Q: Which two sequences are we starting from?

A: The target is a putative phosphoribosyltransferase from Nitrososphaera, possibly just one domain of it.
Target sequence: MRTYMQQTGNAAGDVEYCSWQEIQELTRKIATSLHDKAAKHDCILAIANGGIIPAKLLAEELGIDQIMLIPIRNKQIIEAEMPSLQKGKKYLVVDDIYDTGDIYQKVARVMQGFDCTFAFCMSRYHQEFGIYGKLLNHKRWIVFPWEKAQA
The binder is a minibinder of 73 residues.
Starting binder sequence: MKPKNKGLDKLAEEIIKKYPLIESEKSYVKAYIYARFIIENGEGKEPTEEDLKELREAAEDFVELLKELRKNQ

The two are predicted to dock like this:
Amino acid sequence: MRTYMQQTGNAAGDVEYCSWQEIQELTRKIATSLHDKAAKHDCILAIANGGIIPAKLLAEELGIDQIMLIPIRNKQIIEAEMPSLQKGKKYLVVDDIYDTGDIYQKVARVMQGFDCTFAFCMSRYHQEFGIYGKLLNHKRWIVFPWEKAQA
Amino acid sequence: MKPKNKGLDKLAEEIIKKYPLIESEKSYVKAYIYARFIIENGEGKEPTEEDLKELREAAEDFVELLKELRKNQ
């Protein structure tokens, strides 16, 4: 069982389960949006750990070979473990859900000065700075298919 | 454990046994195998031998990715 769900919202309601089919649909929507904008990226940065599977699926959809990790523990970037980034490359930063924006703000800070696009399978809020597959307007916890509860 | 797919579970167990994975990586390998198959074929269908061959290659590529991500930590 995942002890944190990359979510910090109100947990007063029921959980909502996300299917594998929905993840595929959401990553395909993101890929289509990037194609429509003629956006090209050199490398994907997966935000740990929830972004790893969406990043791999997007890499396959977009034909991007290189995936690296933005290491997050206890809601903090482990800066000593950040991969070396290169000016002149364009990065696609991928996470499963945009919740409060706390992780986004931290990642945006370390990405300052680099060319990147943010993509989320789901977002709890409309926002202009990134691409998301689905807008949520509720506070229920999302259980992603790689995180199903242990019996 | 859910979901129940004997062919996919067997493949996941083979990959997990073959490579030196930590527990979270084992969970991600199972999830990835299921994602690749279910996305293309839907739930409730058992993989063919050709499906398993393709999934094994994909799973091994994913294991290499997980190893590289851990190594860069």
């Amino acid at each position: 069982m995942r002890t944190y769900m990359q979510q910090t919202g109100n947990a007063a309601g029921d959980v909502e389960y996300c299917s594998w089919q929905e993840i595929q649909e959401l990553t395909r929507k993101i890929a289509t949006s990037l194609h429509d904008k003629a956006a090209k990226h050199d490398c994907i940065l997966a935000i740990a750990n929830g972004g790893i599977i969406p990043a791999k699926l997007l890499a396959e959809e977009l034909g991007i070979d290189q995936i690296m990790l933005i290491p997050i523990r206890n809601k903090q970037i482990i800066e000593a473990e950040m991969p070396s980034l290169q000016k002149g490359k364009k990065y696609l930063v991928v996470d499963d859900i945009y919740d409060t924006g706390d992780i986004y703000q931290k990642v945006a800070r370390v990405m300052q000065g680099f060319d990147c696009t943010f993509a989320f399978c789901m977002s709890r809020y409309h926002q202009e700075f990134g691409i998301y597959g689905k807008l949520l307007n509720h506070k229920r916890w999302i259980v992603f298919p790689w995180e199903k509860a242990q019996a | 454990m859910k979901p129940k797919n004997k062919g996919l579970d067997k493949l996941a167990e083979e990959i997990i046994k073959k490579y030196p994975l930590i527990e979270s990586e084992k969970s991600y390998v199972k999830a990835y195998i299921y994602a690749r198959f279910i996305i293309e074929n839907g739930e409730g269908k058992e993989p063919t031998e050709e499906d398993l061959k393709e999934l094994r290659e994909a799973a091994e590529d994913f294991v290499e990715l997980l190893k590289e991500l851990r190594k860069n930590q």

Q: Where does the binder sit?

A: Its second and third helices lie on the target. From helix 2, Tyr28 hydrogen-bonds to the backbone of the target's Asn49, Ala31, Ala35 and Ile38 pack on the target's Trp20, Tyr32 meets Lys56 and Glu60, and Arg36 forms a salt bridge with Glu60. From helix 3, Phe62, Leu65 and Leu69 cover a greasy stretch that includes the target's Ile52, Ile67 and Leu69. Every structure and every outcome here is computed, not measured, so the binding effects are predictions that may be wrong.

Q: Take I38L/E43D first. What do those residues do in the parent?

A: Ile38, on helix 2, packs on the target's Trp20. Glu43, in the loop after it, has no steady contact. Predicted affinity is about unchanged, so the parent stays. Leu38 only grazes Trp20 and Gln21, while the binder's Leu69 picks up the target's Ile67. Leucine and isoleucine are similar in size and greasiness, which probably explains the small effect.

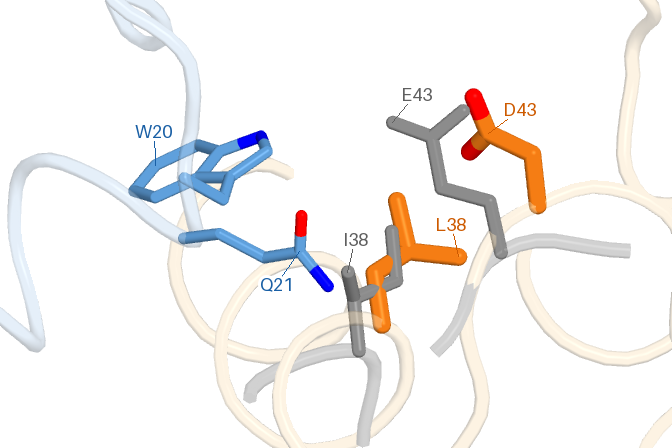
Close-up of I38L/E43D, with the old side chains in gray, the new ones in orange and the target's Trp20 and Gln21 in blue. The close-ups each come from a single predicted structure, whose polar contacts are dashed; a bond that most other predictions lack is treated as absent in the text.

Q: What about Y32H/R36Y/F62P?

A: Tyr32 packs on the target's Lys56 and hydrogen-bonds to Glu60, Arg36 pairs with the same Glu60, and Phe62 on helix 3 packs on Ile52 and Lys56. The triple mutant underperforms the parent in silico, and the parent is kept. The model no longer places the binder dependably, so there are no new contacts to read. Proline tends to disrupt a helix, a likely problem at 62, but the three mutations can't be separated.

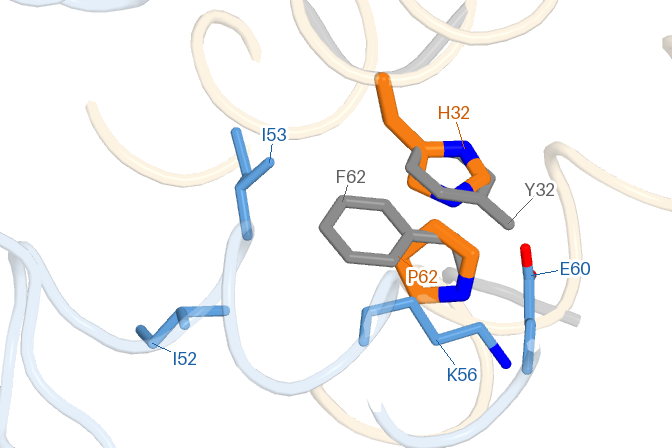
Close-up of Y32H and F62P, laid onto the earlier design's pose, with the target's Ile52, Ile53, Lys56 and Glu60.

Q: And A35V/F62Q?

A: Ala35 sits on helix 2 against the target's Trp20; Phe62 is the aromatic on Ile52 and Lys56. Predicted affinity is lower, and the parent remains. Again the predicted placement is too uncertain to interpret. One plausible cost is swapping a greasy ring for a polar amide at 62, though Val35 may share the blame.

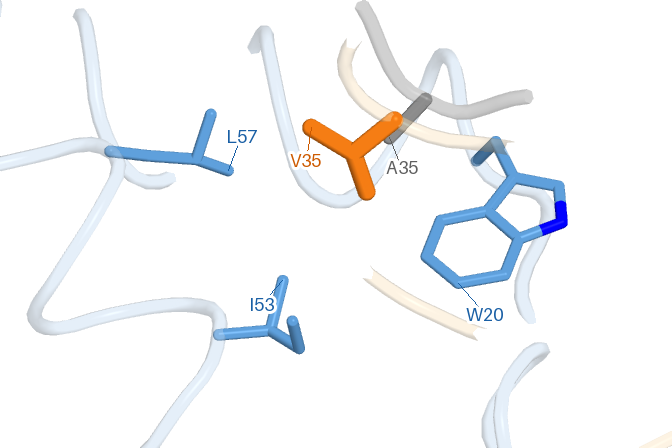
Close-up of A35V, with the target's Trp20, Ile53 and Leu57.

Q: Next is A31Y/A35V, two mutations on helix 2.

A: Both alanines pack on the target's Trp20, and Ala31 also touches Trp146. This design falls below the parent in predicted affinity, so it isn't carried forward. No reliable binding pose comes out. Both mutations add bulk where small side chains had fitted closely, so crowding is a reasonable inference.

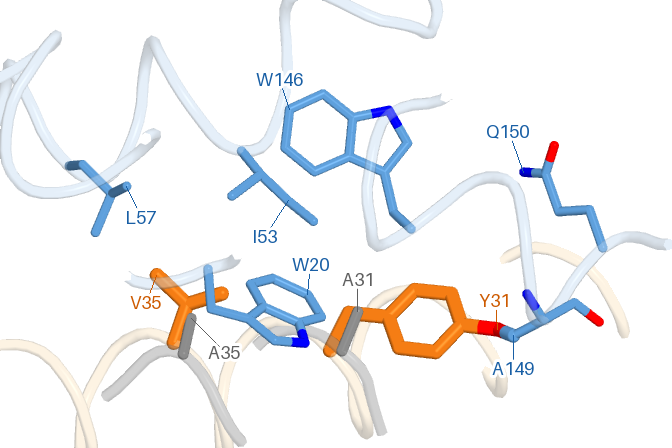
Close-up of A31Y/A35V, with the target's Trp20, Ile53, Leu57, Trp146, Ala149 and Gln150.

Q: How does Y32F/L69I do? Both changes look mild.

A: Tyr32 has its packing on Lys56 and its hydrogen bond to Glu60. The binder's Leu69, near the end of helix 3, packs on the target's Met68 and Leu69. The pair is predicted to bind less well than the parent, which stays in place. The pose is unsettled, so the contacts don't show why. Phenylalanine lacks the hydroxyl needed for the Glu60 hydrogen bond, which may contribute.

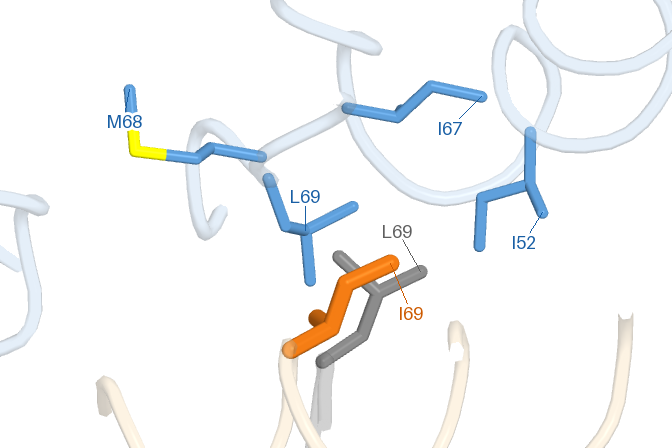
Close-up of L69I, with the target's Ile52, Ile67, Met68 and Leu69.

Q: Y28H/L69K changes both ends of the contact area. What happens?

A: Tyr28 packs on the target's Asn49 and hydrogen-bonds to its backbone, while the binder's Leu69 rests on Met68 and Leu69. The double mutant underperforms in silico, and the parent holds. The model doesn't settle on a trustworthy pose. Lysine puts a charge where leucine had met greasy neighbors, a probable penalty, but His28 came along with it.

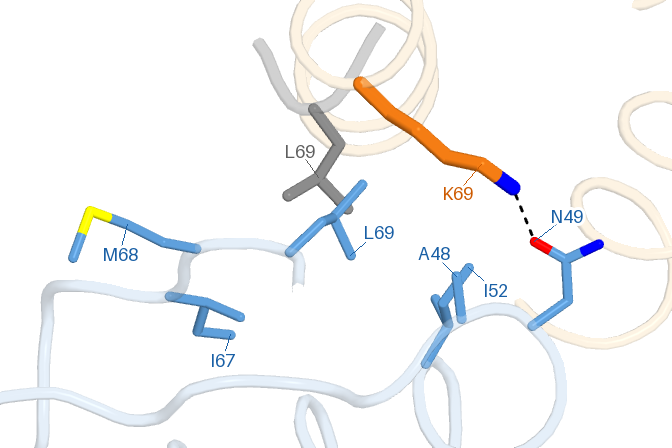
Close-up of L69K, with the target's Ala48, Asn49, Ile52, Ile67, Met68 and Leu69.

Q: Now E54K/N72Q, both on helix 3.

A: Glu54 has no steady contact with the target, and Asn72 only brushes its Glu81. Predicted affinity is higher, and this design becomes the parent. Gln72 now hydrogen-bonds to the backbone of the target's Leu69 and Glu81 and packs on Leu69 and Pro83. Glutamine is longer than asparagine with the same amide group, which probably helps it reach. Lys54 still touches nothing steadily, though its share of the gain isn't isolated.

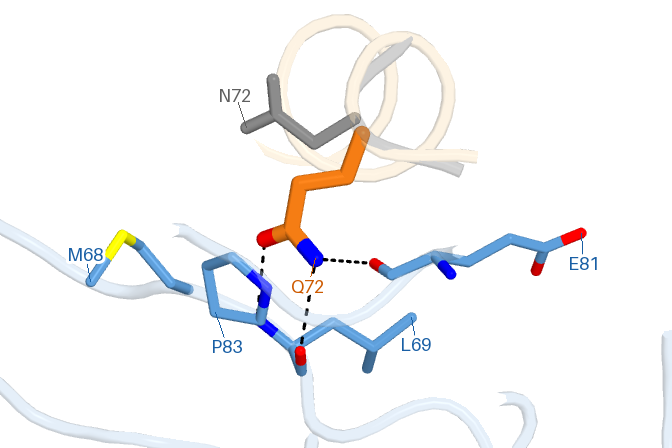
Close-up of N72Q, with the target's Met68, Leu69, Glu81 and Pro83.

Q: What does E23T/R36W change on helix 2?

A: Residue 23 has no steady contact before or after. Arg36 holds the salt bridge with the target's Glu60. Predicted affinity drops, and the parent is retained. Trp36 just skims Glu60, and a new hydrogen bond from the binder's Lys2 to the backbone of Lys148 doesn't make up the difference. Tryptophan has no positive charge to pair with glutamate, so losing the salt bridge is a likely cause.

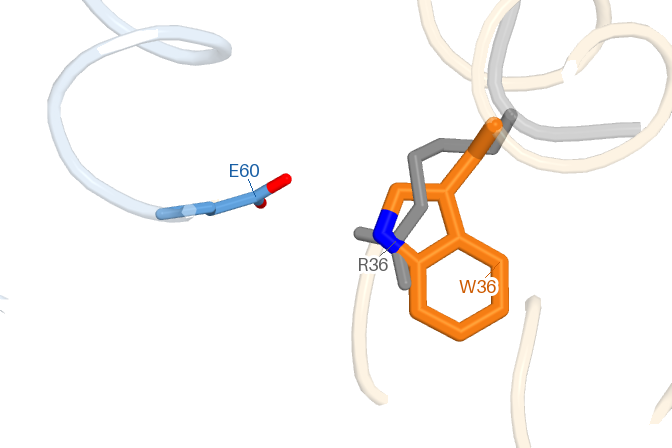
Close-up of R36W, with the target's Glu60.

Q: Y28W/R36A/L66Y replaces three interface residues. What were they doing?

A: In the current parent, Tyr28 hydrogen-bonds to the backbone of Asn49 and packs on the target's Ile52, Ile53 and Trp146. Arg36 pairs with Glu60, and Leu66 on helix 3 lightly meets Ile52. The triple mutant far outperforms the parent in silico and replaces it. The binder shifts on the target: Trp28 packs on Asn49, Gly50, Ile53, Trp146 and Gln150, and Tyr66 hydrogen-bonds to Asn49 while packing on Ile52 and Leu69. Ala36 touches nothing steadily, and Tyr32 also lets go of Glu60. The larger aromatic surface at 28 probably helps, but the three mutations came together.

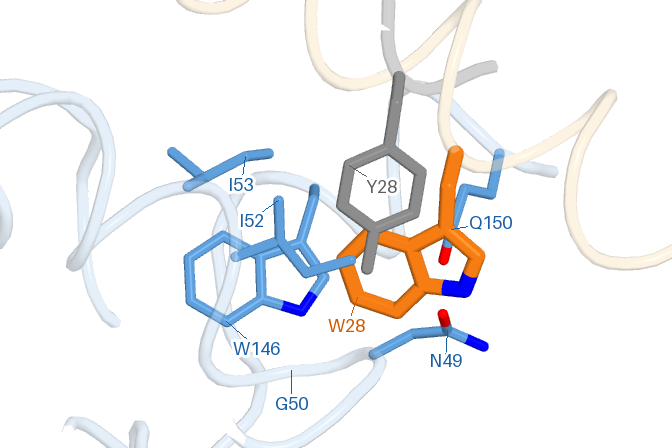
Close-up of Y28W, with the target's Asn49, Gly50, Ile52, Ile53, Trp146 and Gln150.

Q: In that new pose, what about K2M/A31P?

A: Lys2, in the leading loop, packs on the target's Ala151, and Ala31 packs on Trp146 and Gln150. Predicted affinity is much lower, so the parent stands. Met2 moves to Trp20 and Ala149, and Pro31 keeps its old contacts and adds Ala149, yet Ser27 and Tyr34 lose theirs. Proline fits poorly inside a helix, which could disturb those neighbors.

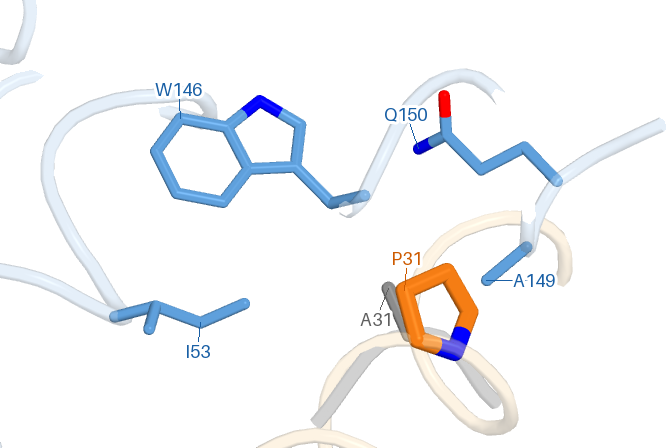
Close-up of A31P, with the target's Ile53, Trp146, Ala149 and Gln150.

Q: W28L/I38V trims two side chains. The effect?

A: Trp28 spans Asn49, Gly50, Ile53, Trp146 and Gln150; Ile38 packs on Trp20. This design is predicted to bind far less well than the parent, which is kept. Leu28 reaches only Asn49. Val38 stays on Trp20 and adds a backbone hydrogen bond to Gln21. Leucine's smaller, non-aromatic side chain likely leaves much of Trp28's surface unfilled.

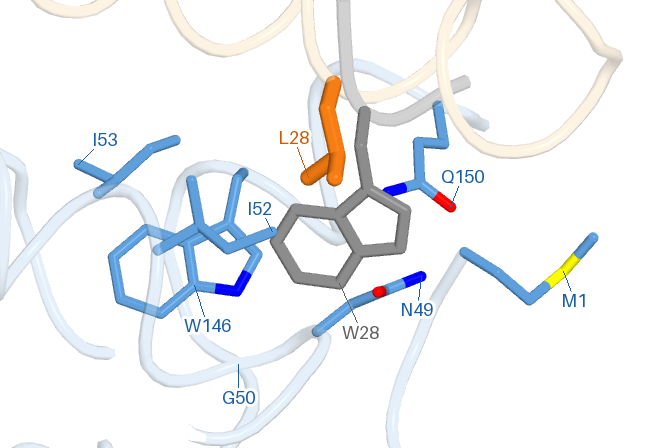
Close-up of W28L, with the target's Met1, Asn49, Gly50, Ile52, Ile53, Trp146 and Gln150.

Q: Does S27Q/W28F, which keeps an aromatic at 28, behave differently?

A: Ser27 packs on the target's Gln150, next to the broad contact made by Trp28. The design greatly underperforms the parent in silico, and the parent stays. Its pose can't be trusted in detail. Phenylalanine is aromatic but smaller than tryptophan, so lost coverage is a fair guess, with Gln27 as a possible accomplice.

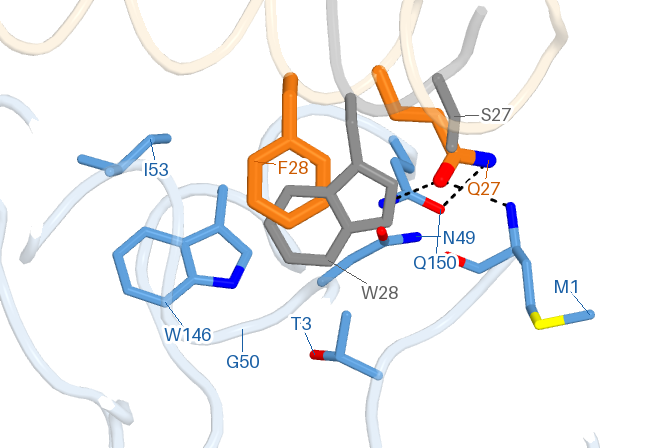
Close-up of S27Q/W28F, with the target's Met1, Thr3, Asn49, Gly50, Ile53, Trp146 and Gln150.

Q: And W28L/I39R?

A: Trp28 has the contacts just described, and Ile39 packs on the target's Trp20, Gln24 and Leu57. Predicted affinity is again much lower, leaving the parent unchanged. No dependable pose emerges. Arginine brings charge to a mostly greasy contact, while Leu28 repeats the loss of the large aromatic; either could be responsible.

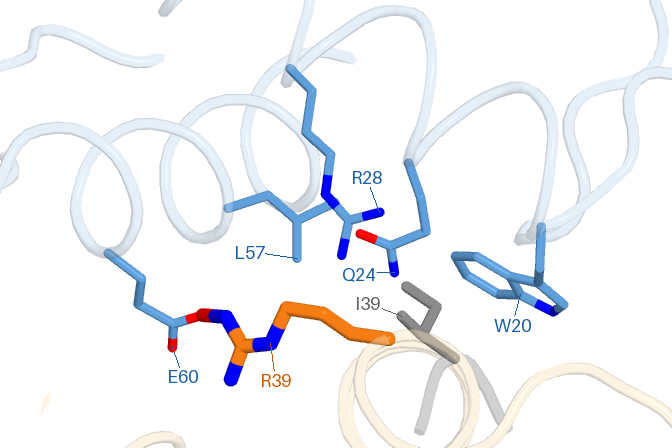
Close-up of I39R, with the target's Trp20, Gln24, Arg28, Leu57 and Glu60.

Q: I22Y/A35G: what is at stake there?

A: Ile22, in the loop before helix 2, has no steady contact. Ala35 packs on the target's Trp20 and Ile53. This design outperforms the parent in silico and takes its place. Tyr22 still finds no steady partner, and Gly35 barely meets Trp20. Contacts therefore don't explain the gain, and neither mutation can be credited alone.

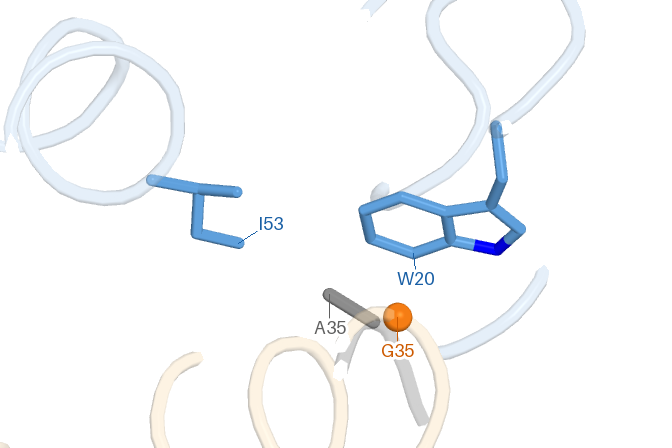
Close-up of A35G, with the target's Trp20 and Ile53.

Q: Next, F62Y/Q72N on helix 3.

A: Phe62 packs on the target's Ile52 and Lys56, and Gln72 now packs on Glu81. Predicted affinity is higher, and the design becomes the parent. Tyr62 keeps both of the old contacts. Asn72 hydrogen-bonds to the backbone of Glu81 and packs on Glu81 and Met82. The shorter amide seems to suit the shifted pose, though the effect of Tyr62 isn't separated.

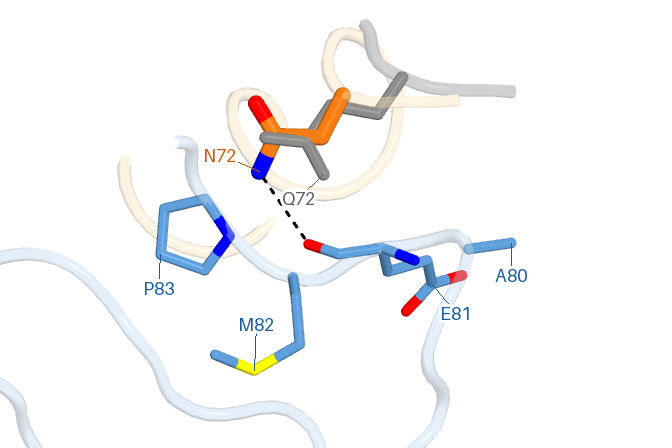
Close-up of Q72N, with the target's Ala80, Glu81, Met82 and Pro83.

Q: What if G35L/N72M makes both positions greasier?

A: Gly35 lies lightly against Trp20, and Asn72 has its hydrogen bond to the backbone of Glu81. The design falls far below the parent in predicted affinity and is dropped. The model gives no firm placement. Methionine has no amide to replace that hydrogen bond, a likely loss, but Leu35 also adds bulk.

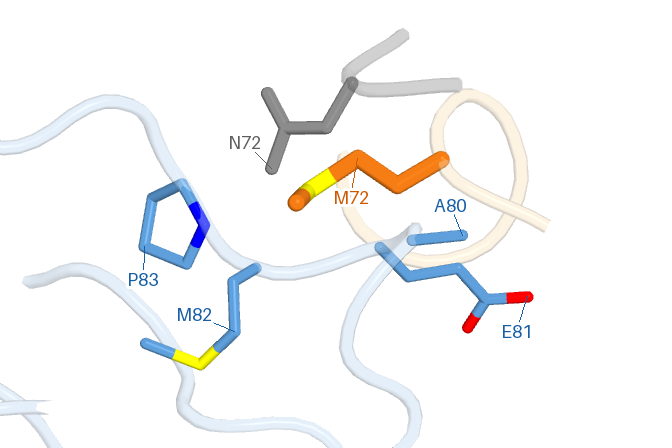
Close-up of N72M, with the target's Ala80, Glu81, Met82 and Pro83.

Q: And G35E/L65D, which adds two acids?

A: Gly35 is the small residue by Trp20, and Leu65 on helix 3 packs on the target's Ile67 and Leu69. Predicted affinity is much lower, and the parent remains. The pose is not reliable enough to read. Aspartate is charged and would sit poorly against those greasy residues, though Glu35 may matter too.

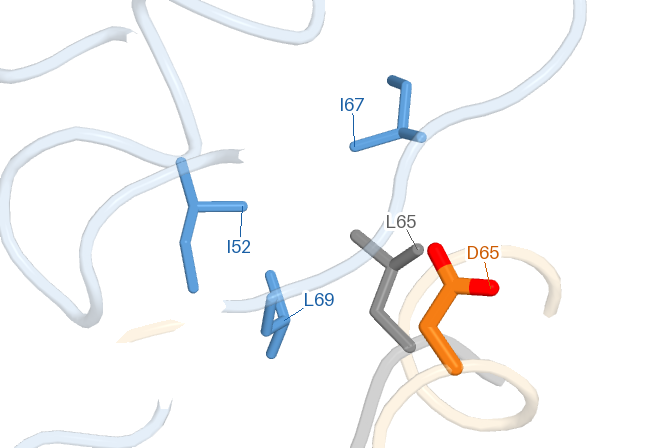
Close-up of L65D, laid onto the earlier design's pose, with the target's Ile52, Ile67 and Leu69.

Q: P3R/Y62R adds two arginines instead. How does it fare?

A: Pro3, in the leading loop, packs on the target's Lys148, and Tyr62 packs on Ile52 and Lys56. The double mutant greatly underperforms in silico, so the parent is kept. Its binding pose is left unresolved. Both arginines would face a lysine, so repulsion between like charges is a plausible reason.

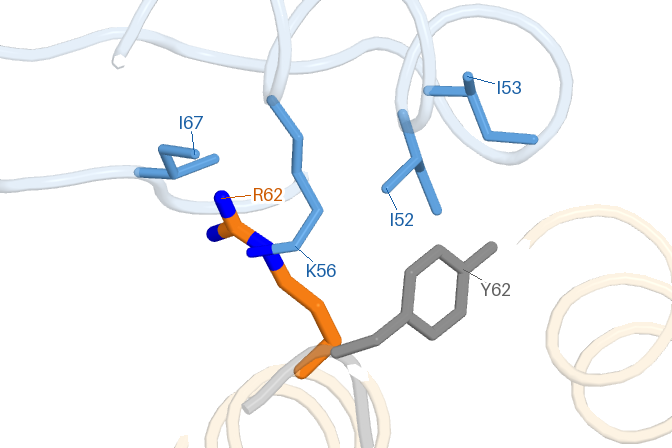
Close-up of Y62R, laid onto the earlier design's pose, with the target's Ile52, Ile53, Lys56 and Ile67.

Q: Which design is the overall best?

A: It is the F62Y/Q72N design, predicted to bind far better than the start.
Final binder sequence: MKPKNKGLDKLAEEIIKKYPLYESEKSWVKAYIYGAFIIENGEGKEPTEEDLKKLREAAEDYVELYKELRKNQ
It differs from the start by I22Y, Y28W, A35G, R36A, E54K, F62Y and L66Y. Position 72 is back to its original asparagine, now with a hydrogen bond to the backbone of Glu81 that it lacked at first.

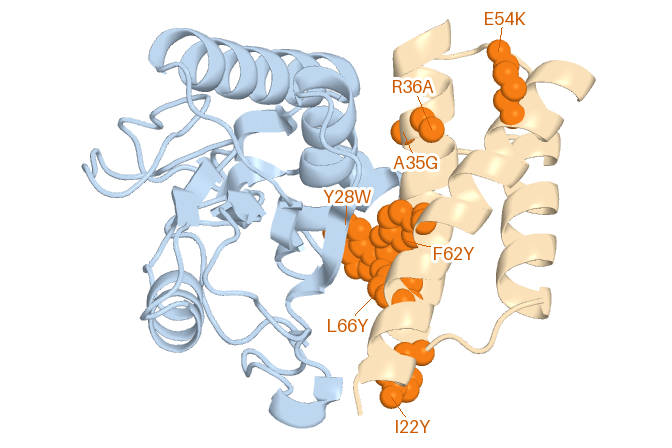
The whole final complex, with the target in pale blue, the binder in pale orange and the side chains that differ from the start as orange spheres.

Q: So what does this target want from a binder?

A: The predictions favor a large aromatic at 28, where tryptophan covers Asn49, Gly50, Trp146 and Gln150; leucine and phenylalanine there both appear in much weaker designs. Position 66 suits tyrosine, which meets Asn49 and Ile52, though it was tested only alongside Trp28. Position 62 favors phenylalanine or tyrosine against Ile52 and Lys56, over proline, glutamine or arginine.

Positions 38, 39, 65 and 69 carry greasy side chains onto the target's Trp20, Leu57, Ile67 and Leu69. Position 38 tolerates leucine, while charges at 39, 65 and 69 all come with losses. At 72, an amide that can reach the backbone of Glu81 looks best.

Small residues seem to belong at 31 and 35: every larger replacement there accompanies a lower prediction. Pairing with Glu60 appears useful in the first pose but dispensable after the shift. The things to avoid are proline within the helices, bulk at 31 and 35, and charge on the greasy patch. Most mutations were tested in company, so these are leanings, not proofs.